The target is a DUF3006 domain-containing protein from Ellagibacter.

Target sequence: MDDAIYVIDRIEEGIAVLVRDSGEKMEVPLSGLPSGAHEGSCLRPCERGFALDEGEEATRKRRIERKLNALFVD

Starting antibody Fv, with VH and VL each numbered sequentially: VH: QVQLVESGGGVVQPGRSLRLSCAASGFTFWFSLMHWVRQAPGKGLEWVAVIGPDGGFKYSVDSVKGRFTISRDNSKNTLFLQMNSLRAEDTAVYYCAKVRWRLMFSMGFDVWGQGTTVTVSS VL: QSVLTQPPSVSAAPGQKVTISCSGSSSNIGSFPVSWYQQLPGTAPKLLIYDNNKRSSGIPDRFSGSKSGTSTTLGITGLQTGDEADYYCGTIDKSLMAKVFGGGTKLTVL

Computed backbone of the complex, before any changes:
């Protein structure tokens, strides 16, 4: 399990609310995040702040799709 | 500011078609699961349909299956509901709604539009 | 008729506490997180509670939610006349393969 990943839960008034799978939350100005960061982006801490993890984002989207299929399509 | 605005409602005869639109702003539309929820006059809320972020996954309730098609155009930040073969029981206010990332596997509709009214009568 | 059963109405005086129940089954409330919505007259629904007991952004702590077995409850303390509205529980039902709402409860503040 990769506990270094944050997911952008929401963006309100230029502030991104980041959440880990543990439920830990933090708030970061959107201006301090990589270009293209959006609700649902996966972020990995690095020396200069955060880096987008598009692979993890794609993995989580596929997991969502599997859960949706389990709910609505056997 | 996160906002959803529905349009395209009106008065139509049974058997006719309407296309509803929902304009989205203030969030990353192309990443969101989008939903339609309706409310008949004086009645409660009824979930109608869901569409996945890329439009590949779609699901609708049995009462509208085969007649209603949910779709989206991510380049225009717009959600659609094509309603064919309309019936009197489809008369309702139609809301578009979104679920924030953490609420996708629950009933956490955190943003709703104001609704658009569809009346099906002869 | 919804698979989630709510009382049609409840009432209480300003400043008092009220609870609104929502009863379901193992195919819905027993298996999936519950949300609660407020619908003021003539307006769209607003999310109050998600994941059984968590308040949505901007919702005061006099609103609370709980879940036990196949039932869930919305609690409202310090009632205000502005709380007069319809309240809906909502969850997923595996058997219907749908997201479902309760029939709604009209709260009157006397």
């Amino acid at each position: 399990m990769d506990d270094a990943i944050y997911v952008i839960d929401r963006i309100e008034e230029g502030i991104a609310v980041l959440v880990r799978d543990s439920g830990e939350k933090m708030e970061v100005p959107l201006s301090g995040l990589p270009s293209g960061a959006h609700e649902g982006s996966c972020l990995r801490p690095c020396e200069r702040g955060f880096a987008l993890d598009e692979g993890e984002e794609a993995t989580r989207k596929r997991r969502i799709e599997r859960k949706l299929n389990a709910l609505f399509v056997d | 500011q996160v906002q959803l605005v529905e349009s395209g409602g009106g008065v139509v005869q049974p058997g006719r078609s309407l296309r509803l639109s929902c304009a989205a702003s203030g969030f990353t539309f192309w990443f969101s699961l989008m939903h339609w929820v309706r409310q008949a006059p004086g009645k409660g809320l009824e979930w109608v349909a869901v569409i996945g972020p890329d439009g590949g996954f779609k699901y609708s309730v049995d009462s509208v299956k085969g007649r209603f098609t949910i779709s989206r155009d991510n380049s225009k930040n717009t959600l659609f509901l094509q309603m064919n073969s309309l019936r009197a029981e489809d008369t309702a206010v139609y809301y578009c709604a979104k679920v924030r990332w953490r609420l996708m596997f629950s009933m956490g509709f955190d943003v709703w539009g104001q609704g658009t009214t569809v009346t099906v009568s002869s | 008729q919804s698979v989630l059963t709510q009382p049609p109405s409840v009432s209480a005086a300003p400043g008092q506490k009220v609870t609104i129940s929502c009863s379901g089954s193992s195919s819905n409330i027993g298996s999936f997180p519950v949300s609660w919505y407020q619908q003021l007259p003539g307006t769209a629904p607003k999310l109050l509670i998600y994941d059984n007991n968590k308040r949505s952004s901007g919702i005061p702590d006099r609103f609370s939610g709980s879940k036990s077995g196949t039932s869930t409850t919305l609690g409202i303390t310090g009632l205000q006349t502005g709380d007069e509205a319809d309240y809906y529980c909502g969850t997923i039902d595996k058997s219907l393969m749908a997201k479902v709402f309760g029939g709604g409860t009209k709260l009157t503040v006397l």

All structures and binding effects described here are computed predictions, not measurements.

## Candidate 1

Q: What is the predicted binding outcome of VH P53S, in CDR-H2?

A: An improvement. The proline has no steady contact with the target, whereas serine hydrogen-bonds to the helical target residues K61 and E65 and adds a backbone hydrogen bond to E65. Proline cannot donate hydrogen bonds, so serine probably suits this charged patch better. This candidate becomes the parent, the design on which further mutations are made.

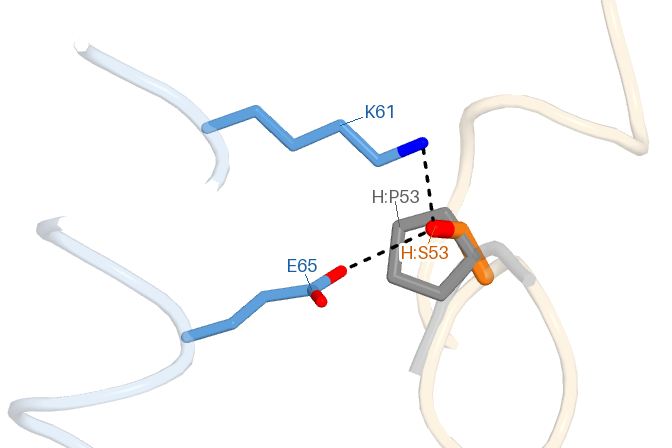
VH P53S, with the old side chain in gray, the new one in orange, and target K61 and E65 in blue. In every panel, a dashed line is a polar contact in that particular model; the description keeps to bonds found in a majority of the models.

## Candidate 2

Q: Would VH L33V, in CDR-H1, hurt the binder's grip on the target?

A: No, it is predicted to improve it. Both side chains rest against target E65, and VH F105 gains a contact with target I64. The shorter valine may let its neighbors settle more comfortably, though its own contacts do not explain the gain. The mutation is carried forward.

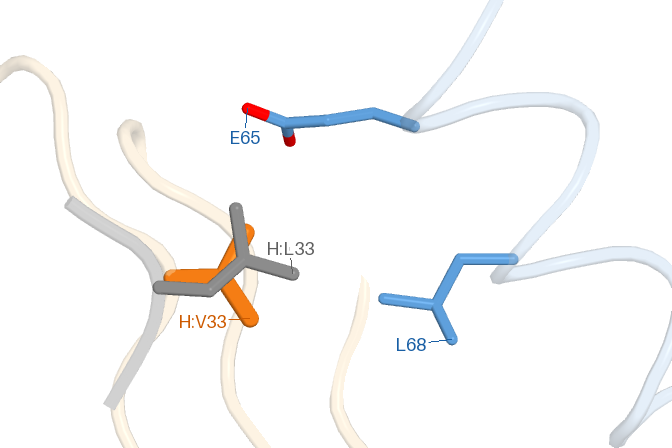
VH L33V beside target E65 and L68.

## Candidate 3

Q: Does VH W101F, in CDR-H3, hurt or help predicted binding?

A: Neither. Phenylalanine keeps the backbone hydrogen bond to target E39 and lies against target G40, R60, K61 and I64, as tryptophan does. Either aromatic side chain seems able to cover this surface. The parent keeps tryptophan.

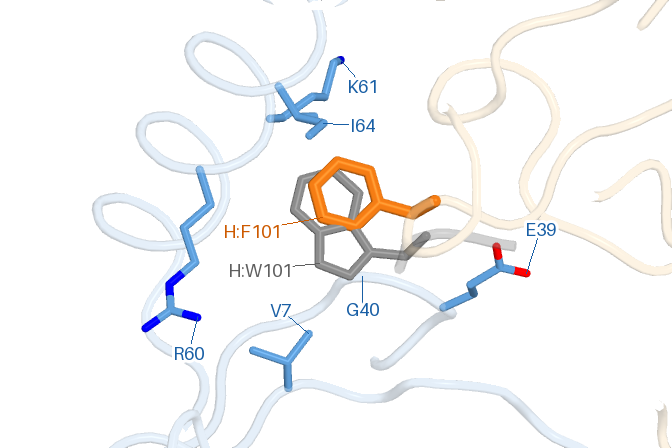
VH W101F among target V7, E39, G40, R60, K61 and I64.

## Candidate 4

Q: Would the binder bind better or worse after VH Y59K, in CDR-H2?

A: Neither, binding is expected to be similar. Tyrosine hydrogen-bonds to target N69 and touches target N69, F72 and V73. Lysine keeps only F72 but hydrogen-bonds to its backbone, and VL K99 also reaches that residue. The gains plausibly offset the losses, and the parent is unchanged.

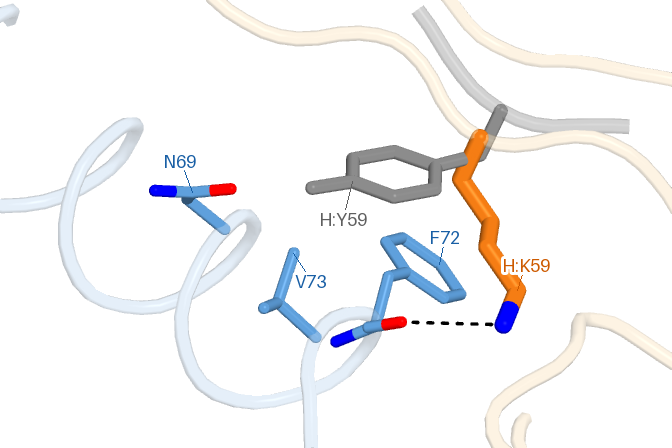
VH Y59K with target N69, F72 and V73.

## Candidate 5

Q: What is the binding outcome of VH F31R, in CDR-H1?

A: A large predicted reduction. Phenylalanine spans target H38, E39, G40, E57 and K61. Arginine forms a hydrogen bond to H38 and a salt bridge with E57 but leaves the other three, and VH W101 loses its backbone hydrogen bond to target E39. The new polar links apparently cannot replace the ring's broad coverage.

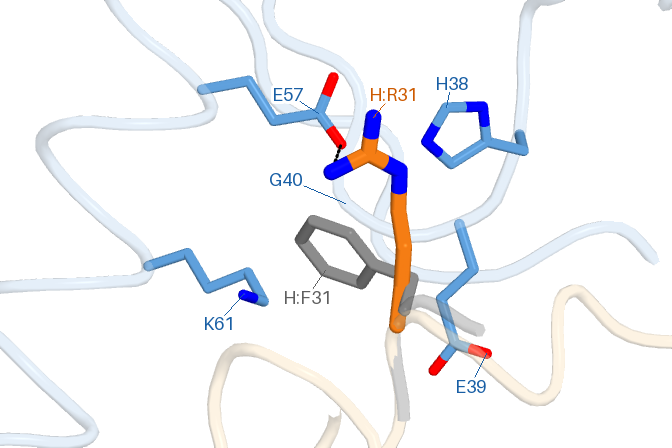
VH F31R with target H38, E39, G40, E57 and K61.

## Candidate 6

Q: Would the VH F31S variant hurt the binder's grip?

A: Yes, it is predicted to weaken binding. Serine only grazes target H38, E39 and K61, probably because it is too short to fill the ring's place. Elsewhere, VH Y59 loses its hydrogen bond to target N69 and its contact with target V73, and VH F105 parts from target I64.

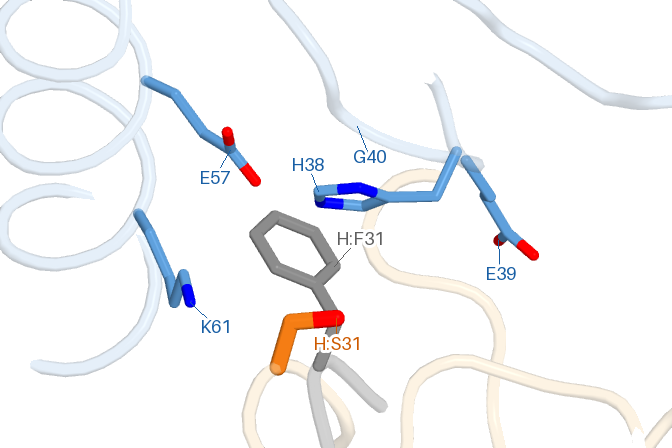
VH F31S beside target H38, E39, G40, E57 and K61.

## Candidate 7

Q: Does VH Y59H hurt or help binding to the target?

A: It helps, by prediction. Histidine retains the hydrogen bond to target N69 and the packing against target F72, while giving up tyrosine's packing on N69 and V73. VH F105 also loses touch with target I64. A smaller polar ring may fit better here, but no new contact accounts for the gain. This candidate becomes the parent.

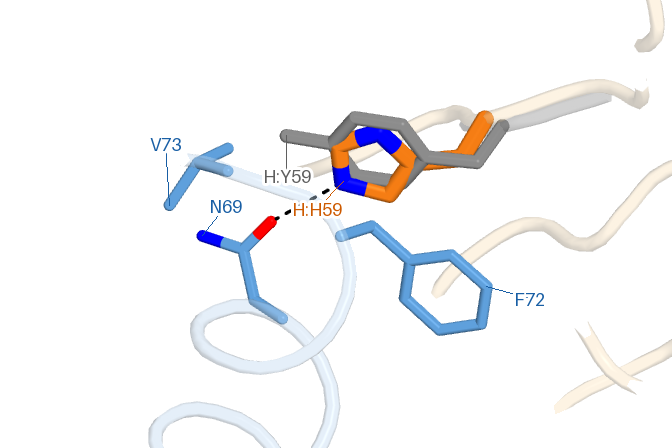
VH Y59H with target N69, F72 and V73.

## Candidate 8

Q: Would the binder bind better or worse after VH T28Y, in CDR-H1?

A: Worse, according to the prediction. Threonine and tyrosine both lie against H38 in a target loop, so the contacts leave the drop unexplained. The much larger side chain finds no additional partner, and the parent keeps threonine.

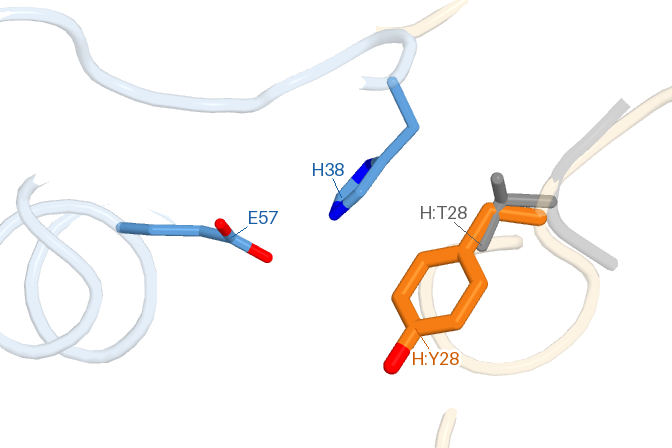
VH T28Y near target H38 and E57.

## Candidate 9

Q: What does VH F31N do to binding?

A: It reduces predicted binding. Asparagine hydrogen-bonds to target E57 and K61 and to the backbone of target E39, but the ring's packing is gone. Hydrogen bonds at an interface replace bonds to water, so they may gain too little to make up for the lost aromatic surface.

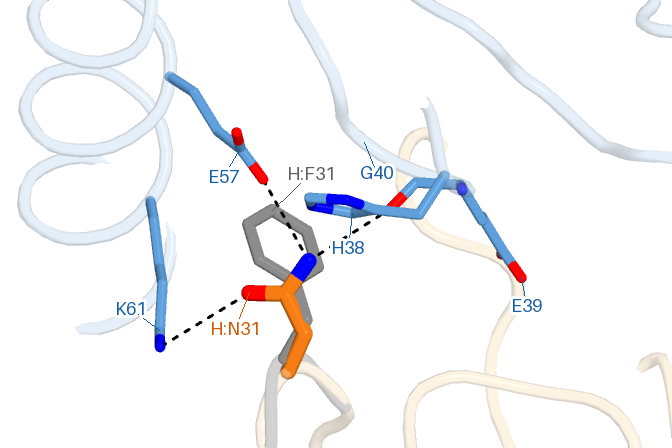
VH F31N among target H38, E39, G40, E57 and K61.

## Candidate 10

Q: Would VH H59L loosen the binder's hold on the target?

A: Yes, modelled binding is far weaker. Leucine still touches target F72 but cannot hydrogen-bond to target N69. VH W47 and V50 both lose target F72, and VH V33 loses target L68. This suggests that histidine supplies a polar anchor and also helps organize the nonpolar packing nearby.

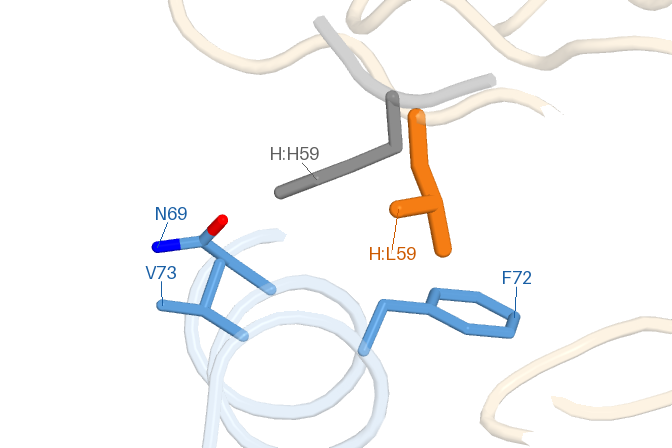
VH H59L beside target N69, F72 and V73.

## Candidate 11

Q: Does VH H59W hurt or help predicted binding?

A: It hurts. Tryptophan keeps the contact with target F72, but the hydrogen bond to target N69 disappears and VH V33 separates from target L68. An aromatic ring alone seems insufficient: histidine, tyrosine and lysine, which fare better here, each hydrogen-bond to the target.

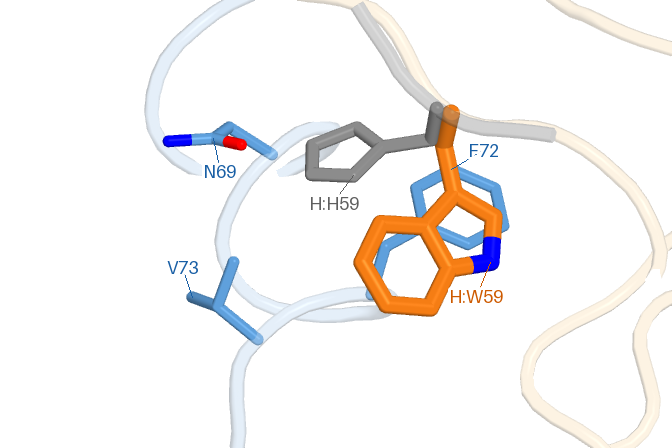
VH H59W with target N69, F72 and V73.

## Candidate 12

Q: With VH H59 now in the parent, would binding be better or worse after VH F31S?

A: Worse again, in the prediction. Serine makes only glancing contact with target H38, E39 and K61. This time no contacts are lost elsewhere, which points to the missing ring itself as the likely cause.

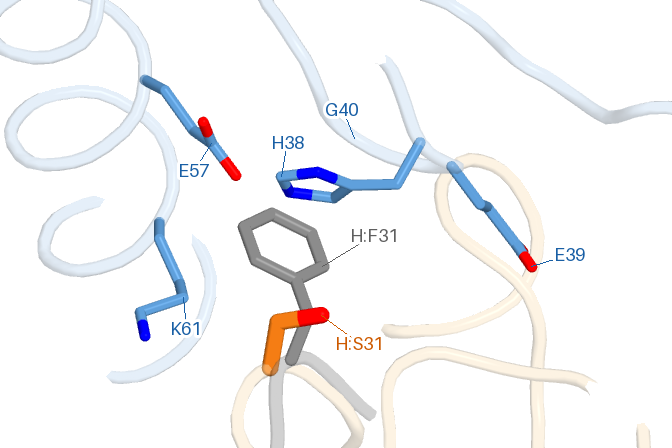
VH F31S with target H38, E39, G40, E57 and K61.

## Candidate 13

Q: What is the binding outcome of VH V50Q, in CDR-H2?

A: A predicted reduction. Glutamine touches target F72, as valine does. VH F105 gains target I64 and VL K99 gains target F72, but VH V33 and F57 both lose target L68. The longer, polar side chain may unsettle this hydrophobic cluster, and the parent keeps valine.

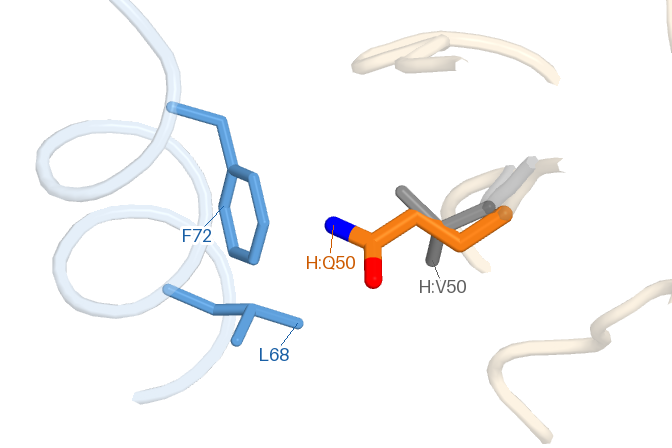
VH V50Q near target L68 and F72.

## Candidate 14

Q: Would VH F57V, in CDR-H2, hurt the binder's grip?

A: Yes, it is expected to weaken binding greatly. Phenylalanine lies across E65, L68 and N69 on a target helix, whereas valine reaches only N69. Valine is also hydrophobic, so the ring's size and shape probably matter here.

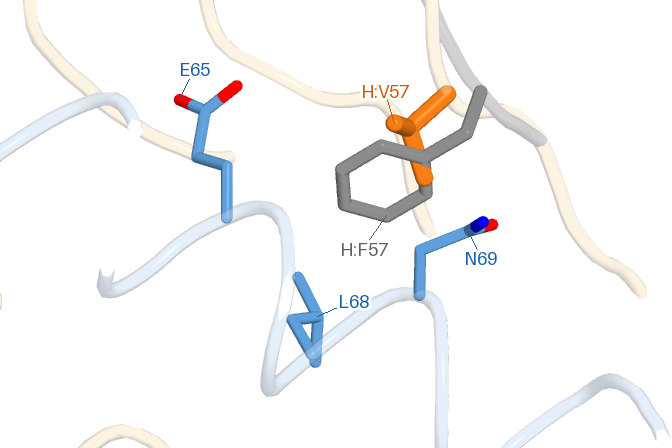
VH F57V with target E65, L68 and N69.

## Candidate 15

Q: Does VH F57H hurt or help modelled binding?

A: It hurts, by a wide margin. Histidine also holds only target N69, while VH V33 loses target E65 and VH R102 loses target V19. A smaller, more polar ring appears to be a poor partner for target L68 and the carbon stem of target E65.

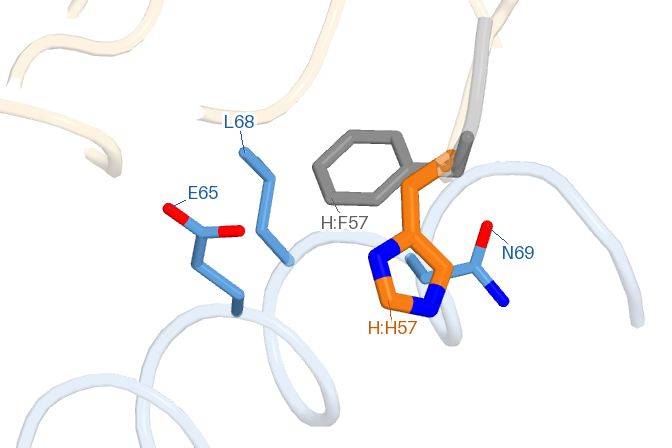
VH F57H beside target E65, L68 and N69.

## Candidate 16

Q: Would the binder bind better or worse after VH V33D?

A: Worse, as computed. In this parent, valine touches target E65 and L68. Aspartate is similar in size, but it loses L68 and puts a negative charge beside E65. Repulsion and lost nonpolar contact probably both contribute.

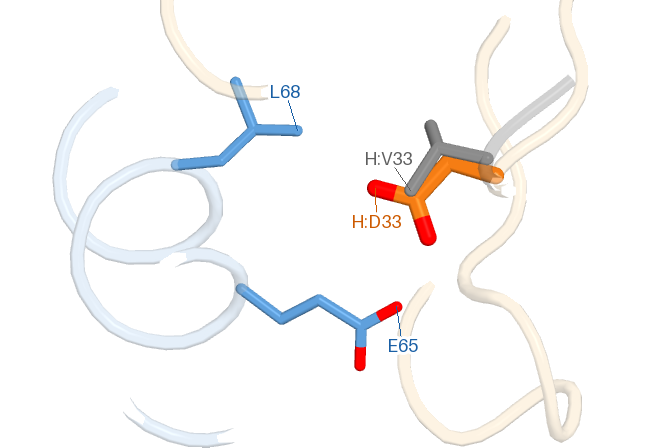
VH V33D with target E65 and L68.

## Candidate 17

Q: What does VH F57A do to binding?

A: It sharply reduces predicted binding. Alanine scarcely reaches target E65, L68 and N69, and VH V33 loses both E65 and L68. An unfavorable pairing of VH D110 with target E39 disappears, as it does with valine or histidine here, but that relief seems minor beside the loss of the phenyl ring.

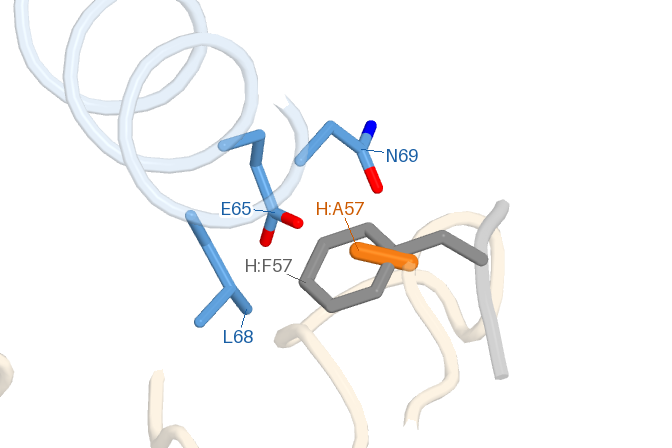
VH F57A near target E65, L68 and N69.

## Candidate 18

Q: Would the VH V33R variant hurt the binder's grip?

A: Yes, predicted binding is much weaker. Arginine keeps valine's contacts and adds a salt bridge with target E65 and a hydrogen bond to target N69, and VH D54 no longer sits near the like-charged E65. However, VH F57 trades target E65 and L68 for F72. The long side chain probably displaces that ring at a cost greater than its own gains.

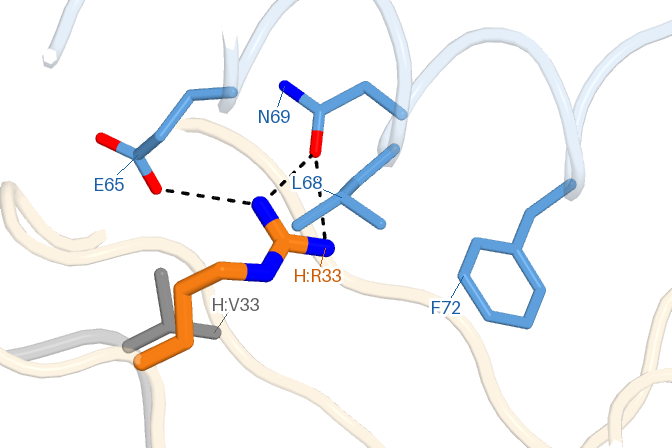
VH V33R among target E65, L68, N69 and F72.

## What the predictions favor

The best design is candidate 7, carrying VH L33V+P53S+Y59H. It is predicted to bind far better than the starting design, with moderate confidence in the modelled interface.

Its sequence: VH: QVQLVESGGGVVQPGRSLRLSCAASGFTFWFSVMHWVRQAPGKGLEWVAVIGSDGGFKHSVDSVKGRFTISRDNSKNTLFLQMNSLRAEDTAVYYCAKVRWRLMFSMGFDVWGQGTTVTVSS VL: QSVLTQPPSVSAAPGQKVTISCSGSSSNIGSFPVSWYQQLPGTAPKLLIYDNNKRSSGIPDRFSGSKSGTSTTLGITGLQTGDEADYYCGTIDKSLMAKVFGGGTKLTVL

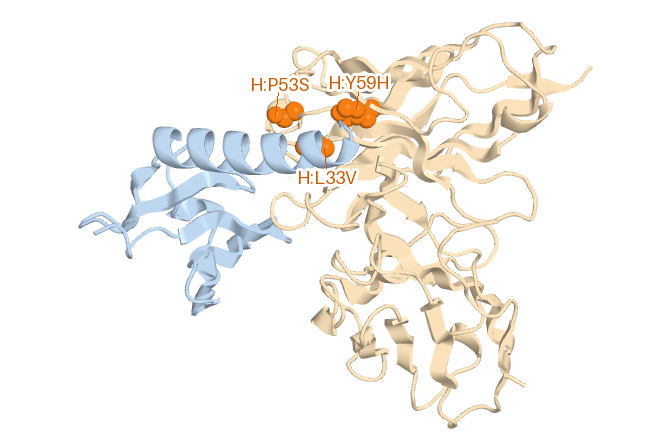
The whole complex, with the target in pale blue, the binder in pale orange and the side chains of VH L33V+P53S+Y59H as orange spheres.

The predictions favor phenylalanine at two positions: VH 31, spanning target H38 to G40, E57 and K61, and VH 57, lying across target E65, L68 and N69. Every replacement tried at either position fares worse. VH 101 accepts tryptophan or phenylalanine.

Along the target's helical face, compact side chains matched to their partners do best. These are a hydrogen-bonding serine at VH 53 for target K61 and E65, nonpolar valines at VH 33 and 50 for target L68 and F72, and histidine at VH 59, which hydrogen-bonds to target N69 while touching F72.

The modelled interface also includes salt bridges from VH K98 to target E39 and from VH R100 and R102 to target D9, along with packing of VL F32, I92 and M97 against target L71 to V73. No candidate tests these positions.

The predictions argue against charge at VH 33, glutamine at VH 50, tyrosine at VH 28, and side chains at VH 59 that make no hydrogen bond to the target. They also disfavor giving up broad aromatic packing in exchange for extra hydrogen bonds or salt bridges.